Scientist: Which surface of the target does this antibody Fv cover?

Colleague: A stretch of beta sheet, the helix beside it and a nearby loop, on a Parcubacteria ribosomal subunit interface protein. The structures are modelled, so every binding effect is a prediction.

Scientist: The target is: MKINIKATGIELTPAIASYVNKKISSIEKYLTKDADIVAQVEVGKSTKHHKAGNIFRAEVHITGPGLDFYAVAEEADLYAAIDIVKDEIVRTATQLKDKRKTLARRGAEMIKNMMKGITNSFKKR

The starting design, numbered sequentially along each chain, is: VH: EVQLVQSGAEVKKPGESLKISCKGSGYTFTKPFIGWVRQMPGKGLEWMGIINAGKGIIRYSPSFQGQVTISADKSISTAYLQWSSLKASDTAMYYCARGEFRGSGPFRFDYWGQGTLVTVSS VL: QSVLTQPPSVSGAPGQRVTISCTGSSSNIGPGDDMHWYQQLPGTAPKLLIYGNNKRPSGVPDRFSGSKSGTSASLAITGLQSEDEADYYCQSRLSNYLLNVFGGGTKLTVL

In silico complex, binder last:
Amino acid sequence: MKINIKATGIELTPAIASYVNKKISSIEKYLTKDADIVAQVEVGKSTKHHKAGNIFRAEVHITGPGLDFYAVAEEADLYAAIDIVKDEIVRTATQLKDKRKTLARRGAEMIKNMMKGITNSFKKR
Amino acid sequence: EVQLVQSGAEVKKPGESLKISCKGSGYTFTKPFIGWVRQMPGKGLEWMGIINAGKGIIRYSPSFQGQVTISADKSISTAYLQWSSLKASDTAMYYCARGEFRGSGPFRFDYWGQGTLVTVSS
Amino acid sequence: QSVLTQPPSVSGAPGQRVTISCTGSSSNIGPGDDMHWYQQLPGTAPKLLIYGNNKRPSGVPDRFSGSKSGTSASLAITGLQSEDEADYYCQSRLSNYLLNVFGGGTKLTVL
């Protein structure tokens, strides 16, 4: 998985870059392997909050063959925002994997039932 | 403050092309998404697709994929919805809405345009 | 039509409480998936009414409330007023994460 990081309104320090790389790369084990997967990550200050101190934003867009995950979090702590985005992507990646398994079973069951129906039609002749 | 102003009502014939617009103001146009929503006469809301002009992200509802084109011109803070060949069944109200995103969704459409009525009849 | 099912209509007298349900399948509405609600007054654009299952935007009265349990969401309106007569739509996400769906809508009539 290729990870591209953009910082907006903050400096992209080595500590931030290392944390993003560690957290976002950990998502890969929940994704379909053997695919060109790109993660576009943006971290920075939120433009909406000036009253009570800084609010930080993390945003991740993961794309690849059959993959289109997107998550955003805003928190008082940037590292917490990154954690939440990672957790949201893992949740949705797991849901998609489970849905694909269910559809595959239903497809196989449908074909099996259709073949039984064809066989029964010939016997009723 | 935040406003989405859509182009005026259109009366068209089947087979004609059409491009309607949605101009955003009072915010950074390239940050949030713009969604398009159809409402046929007497019917409910149908999500058509979204665009983020800053990130170059465009996604369509499966029902509208290949039926319309969504685009934007970020230099004038304007999103577009476009048909190459209108059908009578395209007669509807079309809304644009600003979409904010939190967690993994759905989009929160917090500001809406006034709507553009499109009438397609022979 | 919609994967999110709402009753086509509900009614109530002024001052009463009404609820509007929104029911999806587990593939569309899961425990961690947010639900939003929109109000569309006659002849106007929709307006965000409830977001994140139970949060109100600024300017929305506290007599509007939302809740979610499992794959079902509910919009409650207490102290019903004639100006609440409108169409109400729930919204959730589809499994593809950048895709959205609206419920079929519920027409609220104030008697």

Does light-chain Tyr97 to Arg weaken or strengthen the grip?

Colleague: It weakens the predicted grip greatly. In CDR-L3, the tyrosine rests against target Phe69 and Thr92 and hydrogen-bonds to Thr92's backbone. The mutant has no reliable pose, but a flexible, charged arginine may substitute poorly for that ring.

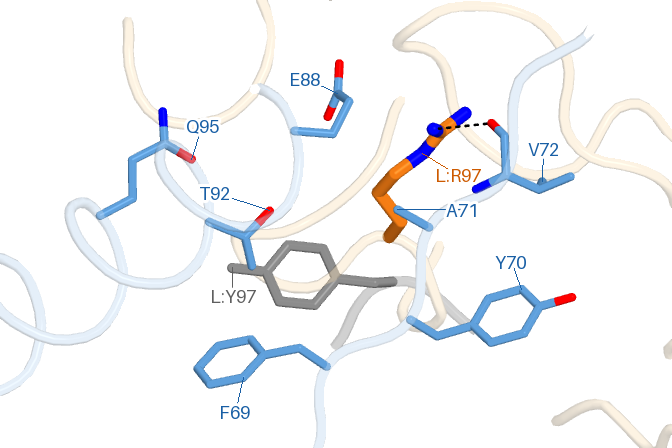
Light-chain Tyr97 (gray) to Arg (orange), with target residues including Phe69, Tyr70 and Thr92 in blue. These views use one predicted model apiece and draw its polar contacts as dashes; the text follows the consensus of the predictions, so the two can differ.

Scientist: Is binding preserved with heavy-chain Gly103 to Met, plus light-chain Ser95 to Tyr and Asn96 to His?

Colleague: No, predicted binding falls sharply. Gly103 in CDR-H3 makes a backbone-to-backbone hydrogen bond with target Val72, Ser95 bonds to target Lys99, and Asn96 grazes target Asp68. The mutant cannot be placed confidently, and no replacement is isolated.

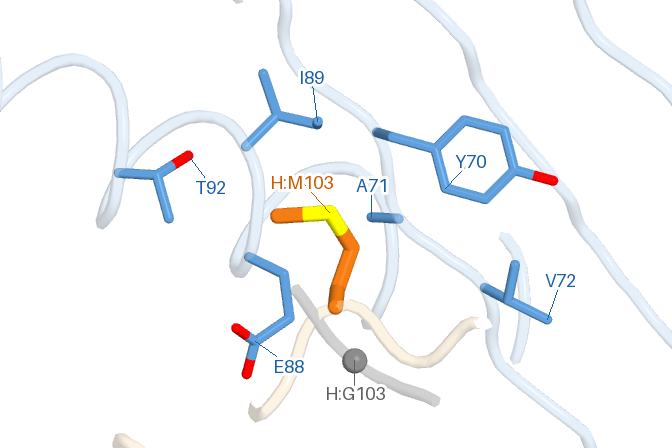
Heavy-chain Gly103 to Met, overlaid on the earlier pose near target Val72, Glu88 and Thr92.

Scientist: Are heavy-chain Lys31 to Ser and Glu100 to Tyr bad news together?

Colleague: Yes, computed binding suffers badly, with no dependable pose. Lys31 in CDR-H1 only brushes the target, whereas Glu100 in CDR-H3 forms a salt bridge with target Lys48. Losing that charge pair is a plausible cause.

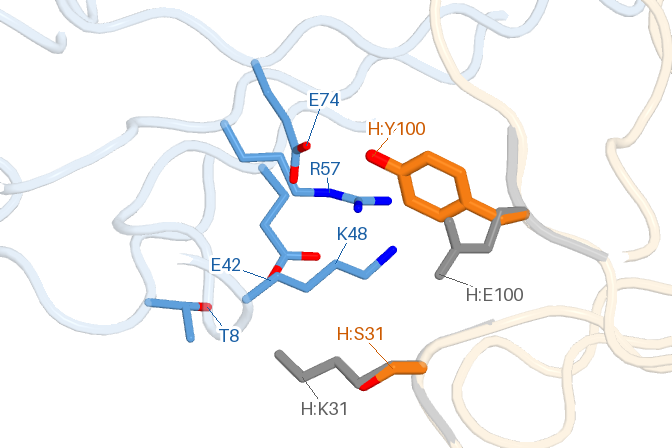
Heavy-chain Lys31 to Ser and Glu100 to Tyr, overlaid near target Thr8, Glu42 and Lys48.

Scientist: Does light-chain Leu98 to Ile favour or disfavour binding?

Colleague: It favours predicted binding and becomes the working design. Leucine lies against target Tyr70, while isoleucine meets target Asp68. Light-chain Tyr97 trades packing against target Thr92 for hydrogen bonds to His61 and Asp68, and heavy-chain Phe101 reaches target Val72. Branching nearer the backbone may reseat the loop.

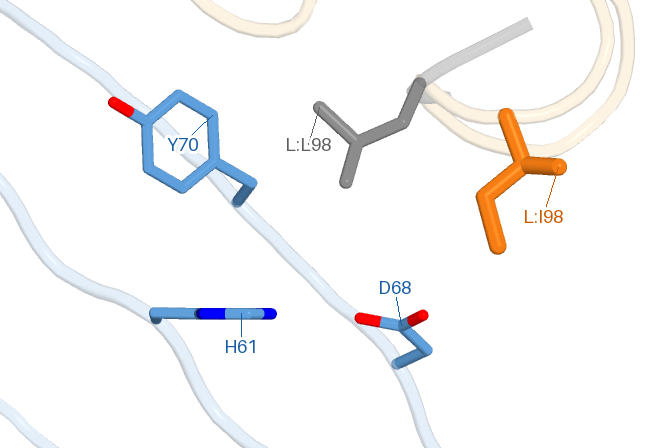
Light-chain Leu98 to Ile beside target His61, Asp68 and Tyr70.

Scientist: Would heavy-chain Gly103 to Met, alone, tighten or loosen the grip?

Colleague: Loosen it severely, the prediction says, leaving no credible pose. Glycine probably lets the loop approach closely enough to pair with target Val72's backbone, where a side chain would crowd it.

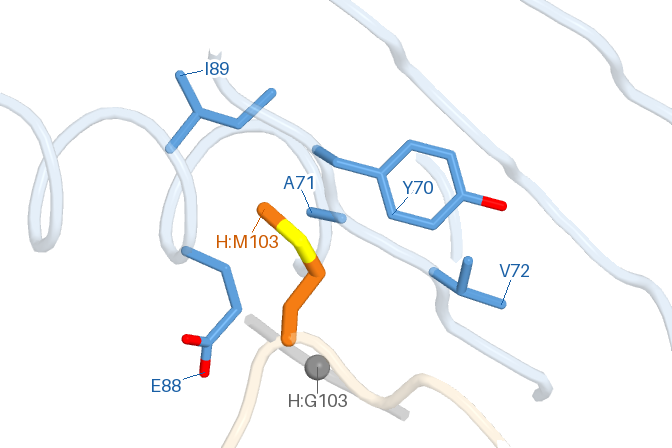
Heavy-chain Gly103 to Met, overlaid near target Ala71, Val72 and Ile89.

Scientist: Could heavy-chain Phe101 to Tyr weaken the interaction?

Colleague: Yes, a large loss is expected. This CDR-H3 ring nestles against target Tyr70 and Val72. The new contacts are uncertain, but the added hydroxyl may be buried without a partner.

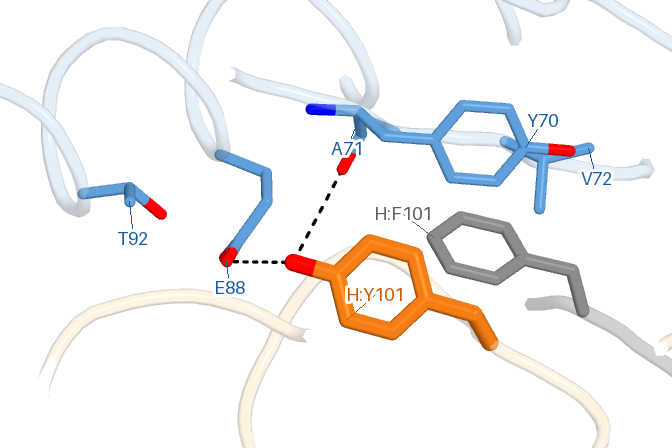
Heavy-chain Phe101 to Tyr beside target Tyr70, Ala71 and Val72.

Scientist: Does heavy-chain Phe33 to Tyr weaken or strengthen the hold?

Colleague: It weakens the modelled hold drastically. Phe33 in CDR-H1 also leans on target Tyr70. Without a trustworthy mutant pose, I can only infer that the site lacks room or a partner for a hydroxyl.

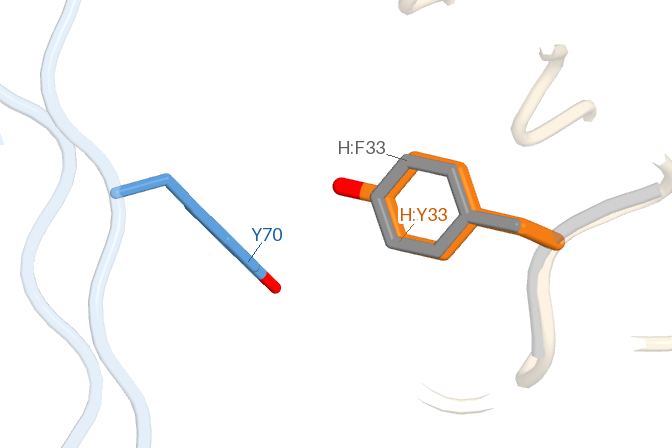
Heavy-chain Phe33 to Tyr, overlaid near target Tyr70.

Scientist: Does binding survive light-chain Gly32 to Lys with Tyr97 to His?

Colleague: It is predicted to drop steeply, with placement unresolved. Gly32's backbone, in CDR-L1, hydrogen-bonds to target Arg91, which lysine might repel. Histidine might miss tyrosine's bonds to target His61 and Asp68. Either replacement could be responsible.

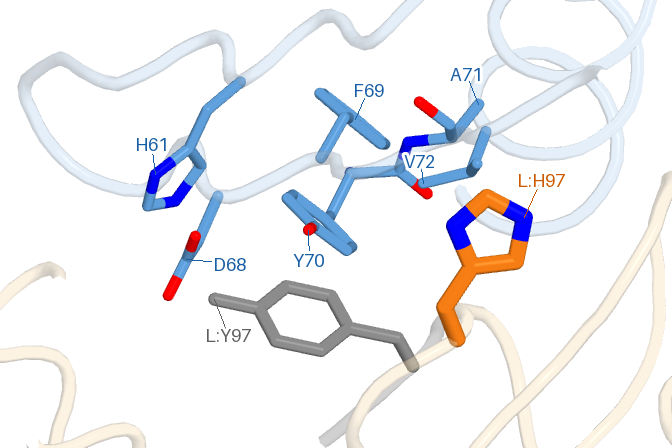
Light-chain Tyr97 to His, overlaid near target His61, Asp68 and Phe69.

Scientist: Is heavy-chain Lys31 to Asp with light-chain Tyr97 to Asn bad news?

Colleague: No, good news: predicted binding rises, and both enter the working design. Asp31 only skims target Thr47, to which lysine hydrogen-bonds. Asn97 exchanges tyrosine's contacts for a hydrogen bond to target Tyr70's backbone. The pose shifts, and heavy-chain Arg59 and light-chain Asn96 gain contacts with target Asp68. The smaller side chain at 97 may allow this, though the credit cannot be divided.

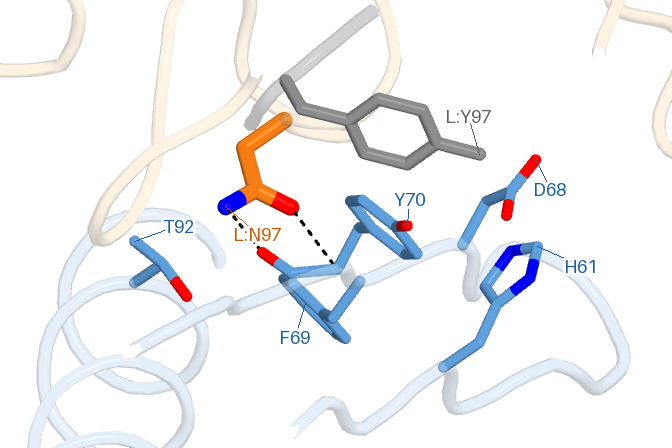
Light-chain Tyr97 to Asn beside target Asp68, Phe69 and Tyr70.

Scientist: Do light-chain Gly32 to Trp, Arg93 to Thr and Asn97 to Phe together favour binding?

Colleague: They strongly disfavour it in the prediction, and no convincing pose emerges. Arg93 in CDR-L3 touches target Thr92 and bonds to Gln95, probably beyond threonine's reach. Phenylalanine lacks asparagine's hydrogen-bonding group, and tryptophan may disturb Gly32's bond to target Arg91.

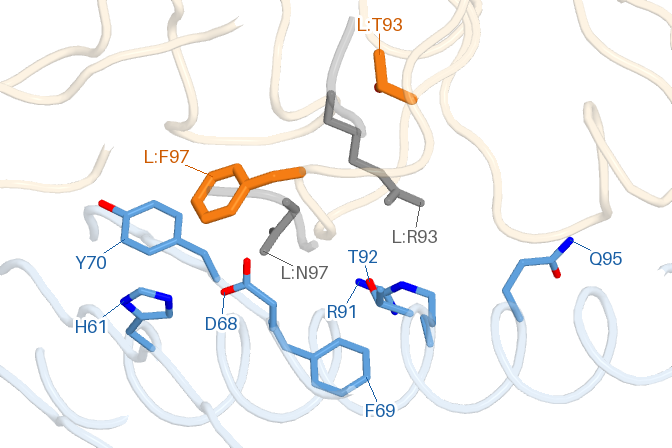
Light-chain Arg93 to Thr and Asn97 to Phe near target Tyr70, Thr92 and Gln95.

Scientist: Would heavy-chain Pro32 to Trp with light-chain Asn97 to Phe tighten or loosen the grip?

Colleague: Loosen it, as modelled. Tryptophan in CDR-H1 reaches target Lys48, where proline has no steady contact, and Phe97 lies against target Asp68 and Tyr70. However, light-chain positions 96 and 97 lose their hydrogen bonds to the target backbone, and light-chain Ile98 leaves Asp68. The new packing apparently cannot compensate.

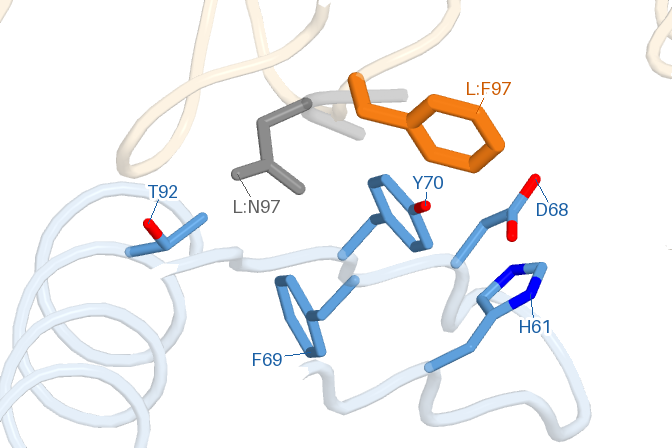
Light-chain Asn97 to Phe beside target Asp68 and Tyr70.

Scientist: Could heavy-chain Ile57 to His with light-chain Ile98 to Arg weaken the interaction?

Colleague: Yes, by a wide predicted margin. Ile57 in CDR-H2 contacts target His61, and Ile98 contacts target Asp68 and Tyr70. The mutant's placement is unclear, but polar groups may be costly to bury there.

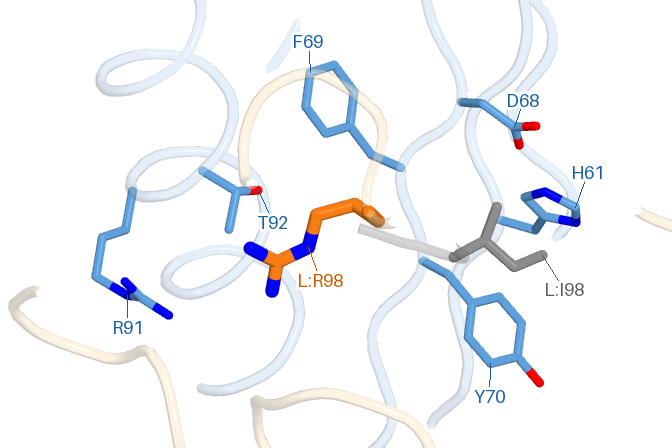
Light-chain Ile98 to Arg, overlaid near target Asp68 and Tyr70.

Scientist: Does heavy-chain Pro32 to Tyr, with light-chain Asn97 to Ser and Ile98 to Leu, weaken or strengthen the grip?

Colleague: It strengthens the computed grip, and all three join the working design. Tyr32 adds packing against target Lys48, Ser97 keeps the bond to target Tyr70's backbone, and the restored Leu98 retains Tyr70 but leaves Asp68. Other Asp68 contacts thin out, while heavy-chain Ile57 reaches target Tyr70 and light-chain Arg93 bonds to target Thr92. Adding a ring while keeping the Tyr70 bond may explain the gain.

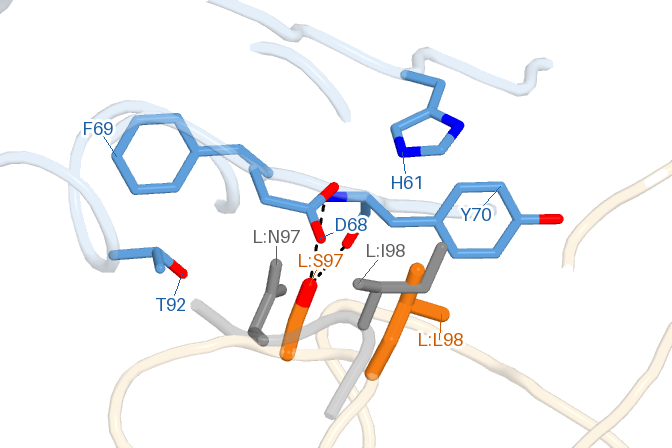
Light-chain Asn97 to Ser and Ile98 to Leu beside target Asp68, Phe69 and Tyr70.

Scientist: Is binding preserved with heavy-chain Arg102 to His and light-chain Gly32 to Arg?

Colleague: Yes, predicted binding is essentially preserved, and the working design stays. Either residue at 102, in CDR-H3, scarcely reaches target Val72 and Glu74. Arg32 swaps glycine's hydrogen bond to target Arg91 for packing against it. Repulsion between the arginines may offset gains elsewhere, such as heavy-chain Arg59 bonding to target His61.

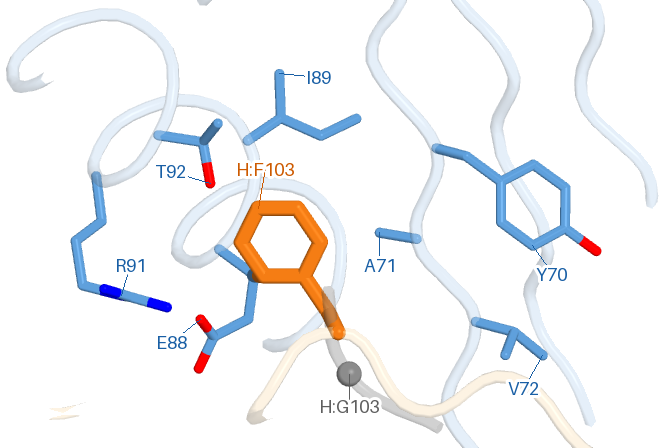
Heavy-chain Gly103 to Phe beside target Val72.

Scientist: Taking the mutant that comes just before that one, from the same working design, is heavy-chain Gly103 to Phe bad news?

Colleague: Yes, predicted binding suffers heavily, with no settled pose. Like methionine, the ring probably obstructs the backbone pairing with target Val72.

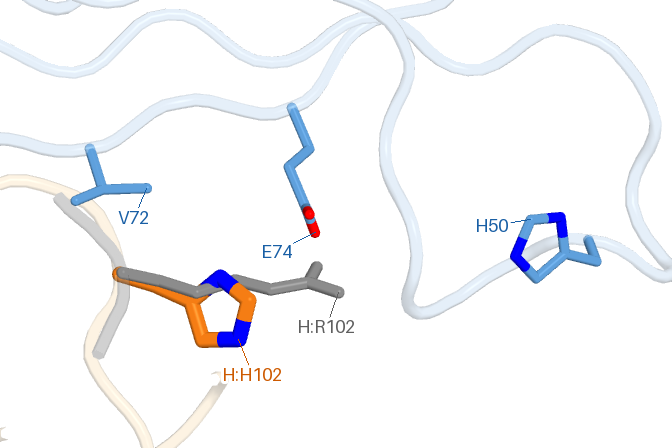
Heavy-chain Arg102 to His near target His50, Val72 and Glu74.

Scientist: Which design ranks best overall?

Colleague: The one with heavy-chain Asp31 and Tyr32 and light-chain Ser97. Its predicted binding is far better than the start's, with moderate confidence in the interface. Its sequence is: VH: EVQLVQSGAEVKKPGESLKISCKGSGYTFTDYFIGWVRQMPGKGLEWMGIINAGKGIIRYSPSFQGQVTISADKSISTAYLQWSSLKASDTAMYYCARGEFRGSGPFRFDYWGQGTLVTVSS VL: QSVLTQPPSVSGAPGQRVTISCTGSSSNIGPGDDMHWYQQLPGTAPKLLIYGNNKRPSGVPDRFSGSKSGTSASLAITGLQSEDEADYYCQSRLSNSLLNVFGGGTKLTVL

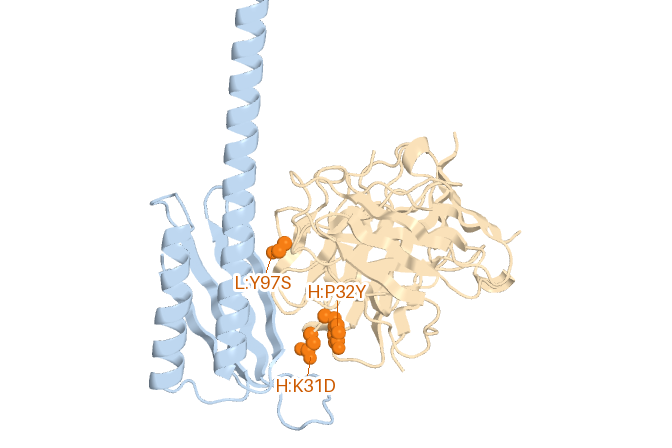
The final complex, with the target pale blue, the binder pale orange and side chains differing from the start as orange spheres.

Scientist: What does this target want from a binder?

Colleague: The predictions favour nonpolar packing around target Tyr70, from heavy-chain Phe33, Ile57 and Phe101 and light-chain Leu98 or Ile98, with heavy-chain Gly103 against target Val72. In combination, they favour a small polar residue at light-chain 97 and tyrosine at heavy-chain 32. Salt bridges surround this core: heavy-chain Lys55 to target Glu42 and Glu59, heavy-chain Arg59 to target Asp68, heavy-chain Glu100 to target Lys48, and light-chain Asp33 to target Arg91. They most clearly disfavour bulk at heavy-chain 103, tyrosine at heavy-chain 33 or 101, and arginine at light-chain 97.